Fitting a helical minibinder to an anti-anti-sigma factor

A protein surface that mixes oily side chains with polar groups and exposed backbone poses a chemical problem: a binder must cover the first without stranding the others away from water. The target here, an anti-anti-sigma factor from an unclassified Christiangramia, presents such a surface to a 65-residue minibinder. All structures and binding outcomes below are computed, not measured.

Target sequence: MYIEVDEKGILKIVGKLTSDNALKVQNHLNELLFTRNHLVLDITEVDYIDIPGIYMLFQFKNKAQQISKEVNILLNKTSCLNDIINRSGLKTILD

Starting binder sequence: SRAERLAFYQGMAAFLRAGLRKNIRRLRELIRSGASREEIEETRDDVEAVRSILREVIRQVRALQ

Computed backbone of the complex, before any changes:
């Protein structure tokens, strides 16, 4: 798993986002958000995610909103994410 | 650290408890409104799936304490 950052502030996560790395990813995302008012997080190349990973993304987006910062998550091609959300009963919770 | 992991999983438990309440509330509304059997069964499955995940997260919290 690695994170790429471009000059427009788009952050791309590549690989697995799981309980093993979710806390480290959260800390890194919070550092990057500190200097920005808007952040685009691209997870279209995440090939595996578990429940802690999903929770971390949701928590990150919500906390950013609480401090008046905007996080847009690009997820339109991540089929494993949709499958896990549906099987986990989280679809209604993550609206 | 262990303390950071504990706080992370405690937050996740709180998130899942809130979600469980939302799913249960939705299930009750679907039953009251006479929704389809399929929609009610899907929502009941969502309640049980979240409950199962919450049980596992609570185990993780207890193991970190």
């Amino acid at each position: 798993m690695y994170i790429e950052v471009d000059e427009k502030g788009i952050l791309k996560i590549v690989g697995k986002l799981t309980s093993d790395n979710a806390l480290k990813v959260q800390n890194h995302l919070n550092e990057l958000l500190f200097t920005r008012n808007h952040l685009v997080l691209d997870i279209t190349e995440v090939d595996y995610i578990d429940i802690p990973g999903i929770y971390m993304l949701f928590q990150f987006k919500n906390k950013a909103q609480q401090i008046s910062k905007e996080v847009n998550i690009l997820l339109n091609k991540t089929s494993c994410l949709n499958d896990i959300i549906n099987r986990s009963g989280l679809k209604t919770i993550l609206d | 650290s262990r303390a950071e992991r504990l706080a992370f999983y405690q937050g996740m438990a709180a998130f899942l408890r809130a979600g469980l309440r939302k799913n249960i509330r939705r299930l009750r509304e679907l039953i009251r409104s006479g929704a389809s059997r399929e929609e009610i069964e899907e929502t009941r499955d969502d309640v049980e799936a979240v409950r199962s995940i919450l049980r596992e997260v609570i185990r993780q919290v207890r193991a970190l304490q």

On the binder's first helix, F8, M12 and F15 surround target Y55, while N23 hydrogen-bonds to the backbone of target G89. On its second helix, D46, A49, V50 and I53 together cover target I51, S88 and G89. This design is the first running best, and every mutation is made in the binder.

The predicted affinity conferred by G11F with D46N trails that of the running best by far. Binder G11 originally grazes target Y55, and binder D46 rests on target G89. The variant has no reliable pose. A phenyl ring may not fit where glycine sat, but the two mutations cannot be judged separately.

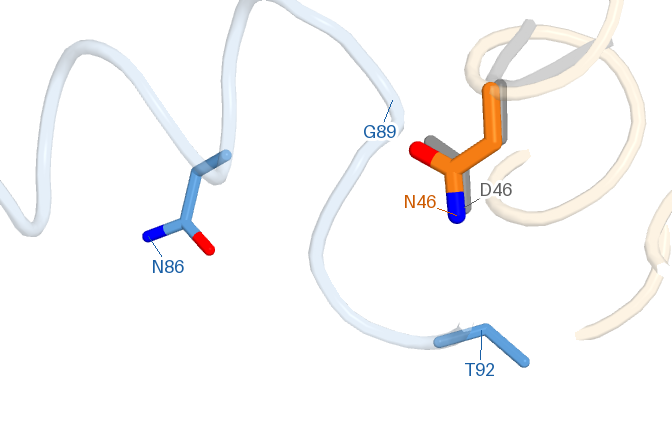
D46N overlaid on the earlier pose near target N86, G89 and T92, with the old side chain gray, the new one orange and target residues blue. Dashes in these pictures mark polar contacts in a single prediction; the text counts only contacts that most of the models share.

Binding-wise, the M12A variant is predicted to be severely impaired. Methionine reaches from the first helix to target I51, P52 and Y55, and with alanine no convincing complex forms. The long, flexible side chain probably fills a hydrophobic space that a methyl group cannot.

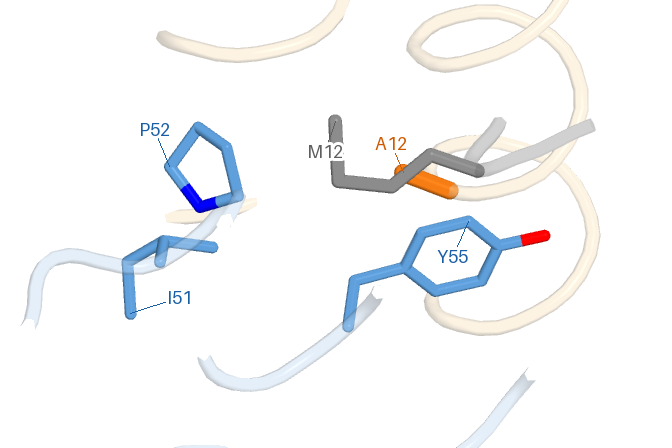
M12A beside target I51, P52 and Y55.

Next to the running best, the Y9W and R26E variant is expected to bind far worse. Both first-helix positions make fuller contact than before, tryptophan with target S19 and P52, and glutamate with target T92. However, binder F8 leaves target Y55, binder F15 leaves target L94, and binder N23 loses its hydrogen bond. The new contacts may come at the expense of better ones.

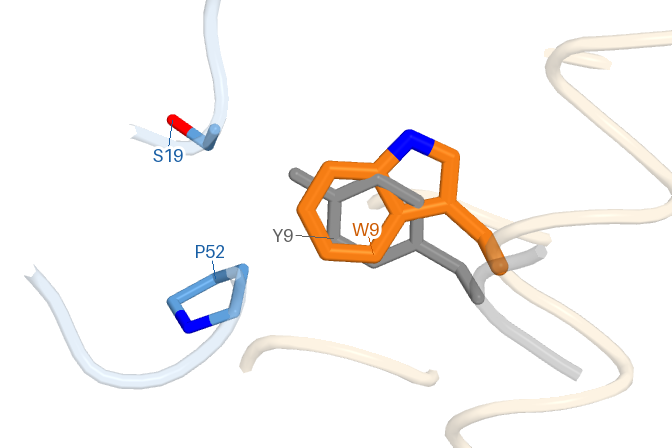
Y9W beside target S19 and P52.

The modelled affinity conferred by G19F falls far below that of the running best. This first-helix glycine only brushes target I93, and with phenylalanine the binder cannot be placed reliably. The ring may lack room or suitable neighbors in this setting.

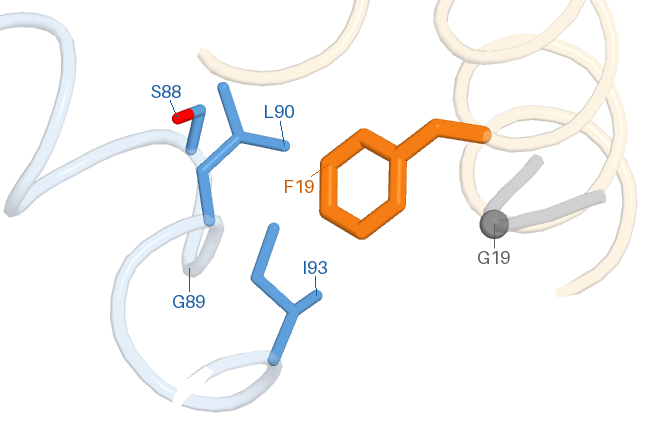
G19F beside target S88, G89, L90 and I93.

Predicted binding of the F8D and I53Y variant is greatly impaired. Binder F8 originally lies against target A22, L23, Q26, Y55 and M56, and binder I53 against target I51 and S88. No dependable pose remains. Burying aspartate's charge in a largely oily patch is a plausible cost, as is tyrosine's extra bulk.

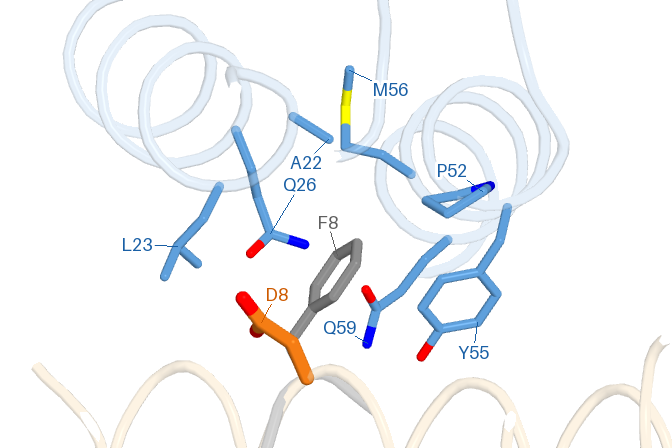
F8D overlaid on the earlier pose near target A22, L23, Q26, P52, Y55, M56 and Q59.

Compared with the running best, the G19W variant is predicted to bind far more weakly. The largest side chain replaces the glycine near target I93, and again the binding arrangement is uncertain. Neither aromatic ring appears to be accommodated as a lone change.

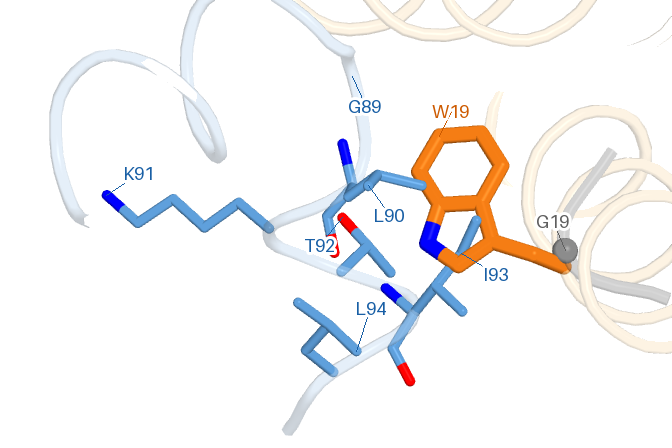
G19W overlaid on the earlier pose near target G89, L90, K91, T92, I93 and L94.

The computed affinity conferred by G19F with D46A exceeds that of the running best. Binder F19 now lies on target G89 and L90, while position 46 trades target G89 for S88. Binder F15 and L16 also reach target L90, and the backbone of binder G11 hydrogen-bonds to target Y55, although some contacts disappear, including the hydrogen bond from binder N23.

Since G19F alone fares so poorly, D46A makes the difference in its presence. Aspartate and the ring probably compete for the space over target G89, which alanine vacates. A mutation rejected alone can thus be useful with a partner. Both are carried forward.

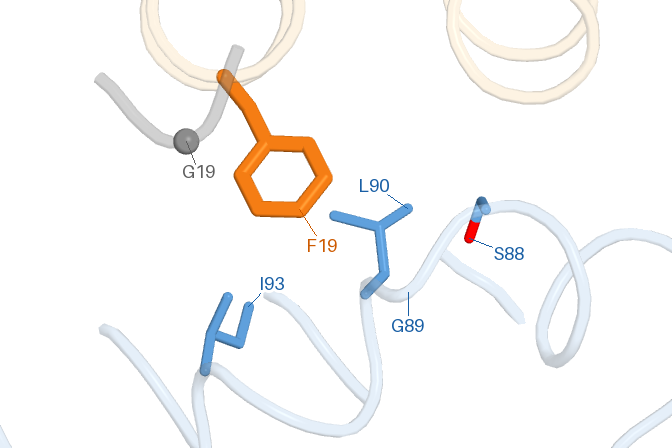
G19F beside target S88, G89, L90 and I93.

In predicted binding, the F8K and M12W variant is badly impaired. The original residues share target P52 and Y55, and their replacements yield no trustworthy pose. Lysine brings charge to a hydrophobic patch and tryptophan puts a rigid ring in methionine's place, so either could be responsible.

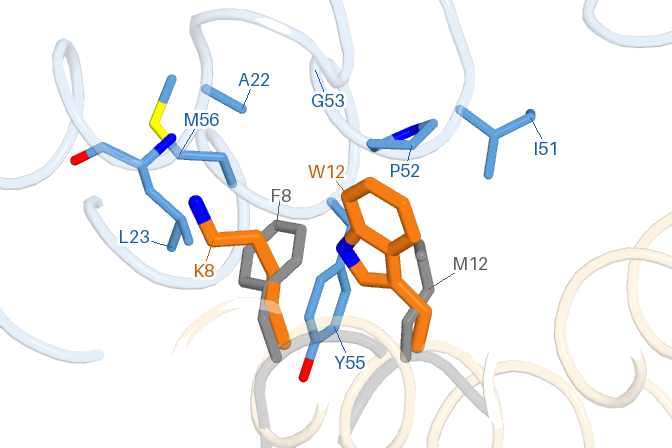
F8K and M12W overlaid on the earlier pose near target A22, L23, I51, P52, G53, Y55 and M56.

Against the new running best, the M12A variant is again expected to bind far worse. This time there is a pose to inspect: alanine keeps target Y55 but loses target I51 and P52, and the hydrogen bond from binder G11 disappears. The same outcome in two backgrounds suggests that methionine's reach matters.

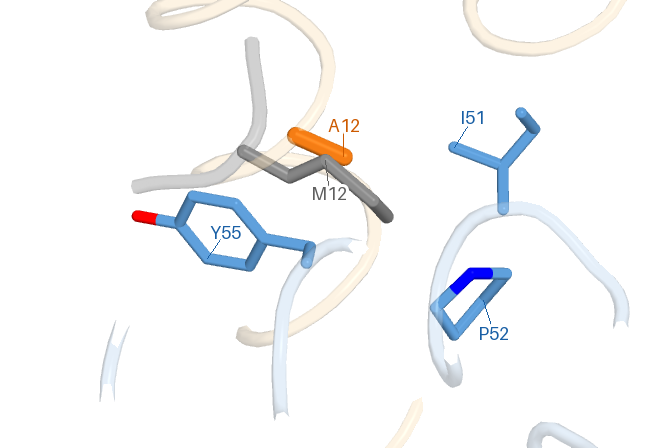
M12A beside target I51, P52 and Y55.

The predicted affinity conferred by F19L with D45E lags far behind that of the running best. Leucine retains target G89 and L90 and adds Y55, while glutamate on the second helix turns a glancing contact with target R87 into a salt bridge. Yet the binder shifts, its F8 loses target P52 and Y55, and its G11 hydrogen bond breaks. That displacement seems to outweigh the local gains.

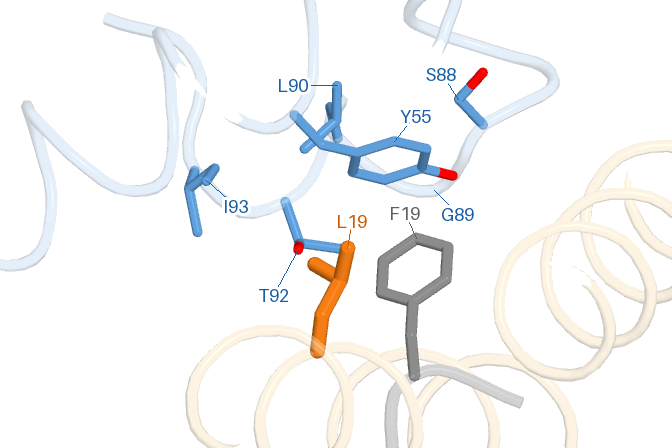
F19L beside target Y55, S88, G89, L90, T92 and I93.

Binding-wise, the F8Y variant is modelled as impaired. The ring still sits against target L23, P52 and Y55, and it gains hydrogen bonds to the backbone of target P52 and M56 while losing its packing against M56. Those bonds may not repay the cost of removing water from the hydroxyl.

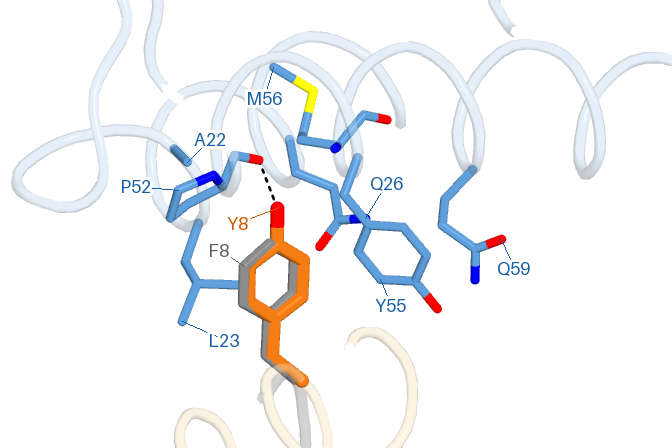
F8Y beside target A22, L23, Q26, P52, Y55, M56 and Q59.

Next to the running best, the A46D and V50I variant is predicted to bind much worse. Both positions previously rest on target S88. Now aspartate only skims target R87, and isoleucine scarcely reaches target S88. This fits the proposed conflict between binder D46 and F19, though V50I may contribute.

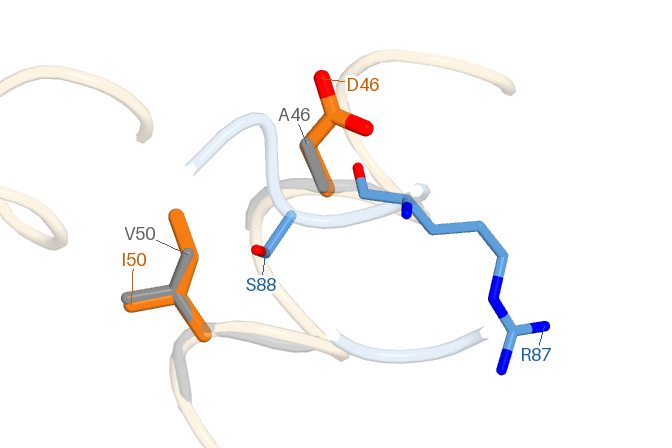
A46D and V50I beside target R87 and S88.

The expected affinity conferred by F15Y trails that of the running best by a wide margin. Tyrosine keeps phenylalanine's contacts with target Y55, F58 and I93 but loses L90. A polar hydroxyl is probably a poor match for this hydrophobic cluster.

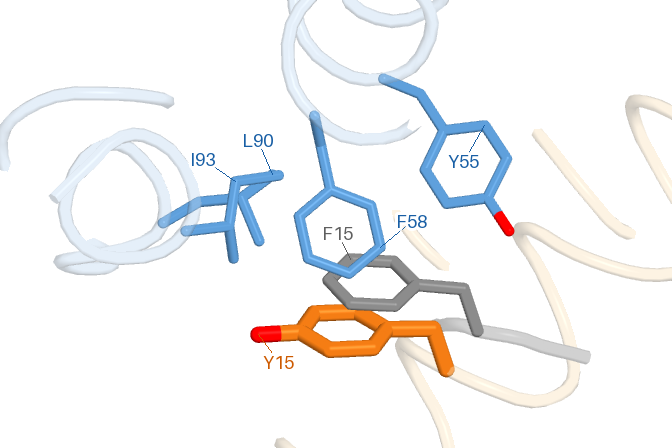
F15Y beside target Y55, F58, L90 and I93.

Computed binding of the E29R variant is essentially unchanged. Neither side chain at this first-helix position touches the target consistently, which likely explains why even a charge reversal matters so little. The mutation is not kept.

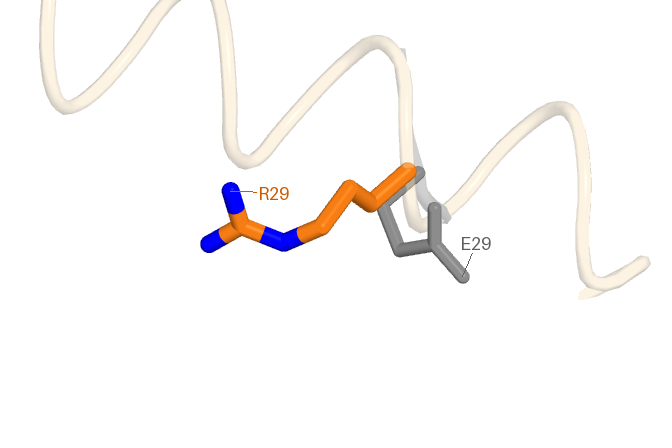
E29R, with no target residue close enough to be drawn.

Relative to the running best, the E4K and A46L variant is predicted to bind far worse. Binder E4 originally grazes target L23 and binder A46 sits against target S88, but the variant has no credible pose. Leucine may crowd the space beside binder F19, although lysine's part cannot be separated out.

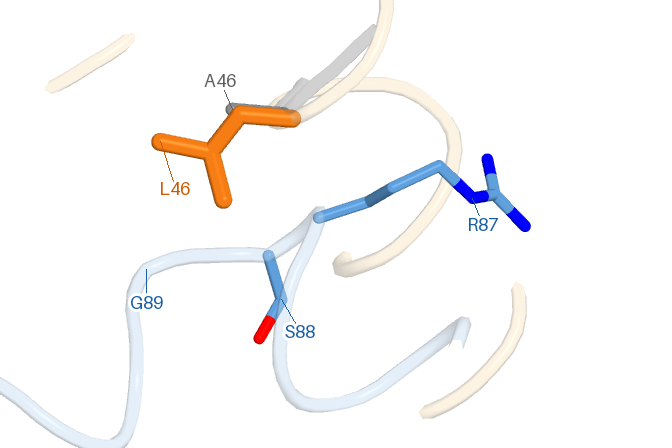
A46L overlaid on the earlier pose near target R87, S88 and G89.

The predicted affinity conferred by E4R exceeds that of the running best. Near the start of the first helix, glutamate's faint contact with target L23 gives way to a hydrogen bond from arginine to target N27, and binder F8 gains target Q59. Arginine's length and hydrogen-bond donors plausibly suit this polar rim. The mutation is kept.

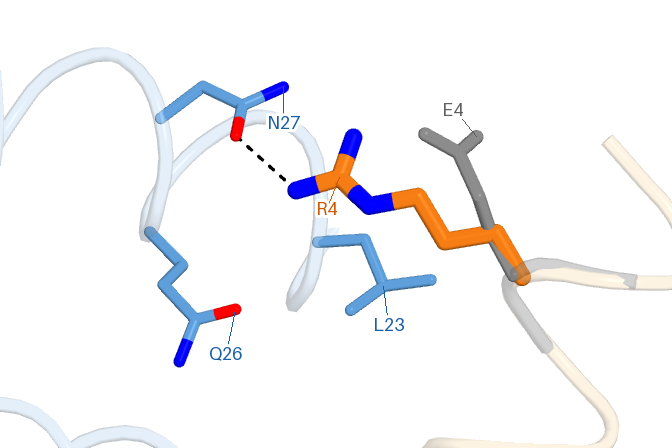
E4R beside target L23, Q26 and N27.

The best design overall carries E4R, G19F and D46A. It is predicted to bind far better than the starting design, and its interface is modelled with confidence.

Final binder sequence: SRARRLAFYQGMAAFLRAFLRKNIRRLRELIRSGASREEIEETRDAVEAVRSILREVIRQVRALQ

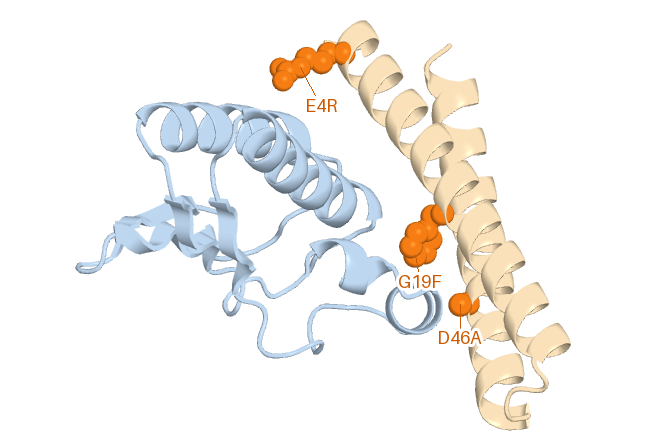
The final complex, with the target pale blue, the binder pale orange and the side chains that differ from the start as orange spheres.

For this target, the predictions favor a hydrophobic stripe along the binder's first helix. Phenylalanine at 8 covers target L23, P52, Y55 and M56, methionine at 12 reaches target I51, P52 and Y55, and phenylalanine at 15 meets target Y55, F58, L90 and I93. Glycine at 11 offers its backbone to target Y55. Phenylalanine at 19 extends the stripe over target G89 and L90 when paired with a small alanine at 46. On the second helix, compact nonpolar residues at 46, 49, 50 and 53 cover target S88 and its surroundings, while at the opposite rim arginine at 4 supplies a hydrogen bond to target N27.

The predictions disfavor adding hydroxyls to the rings at binder positions 8 and 15, shortening 12, and placing a ring at 19 while aspartate remains at 46. Less directly, since these changes appear only in pairs, they also argue against charge at 8 and bulk at 11, 12, 46 or 53. They favor new contacts that leave the packing around target Y55 intact.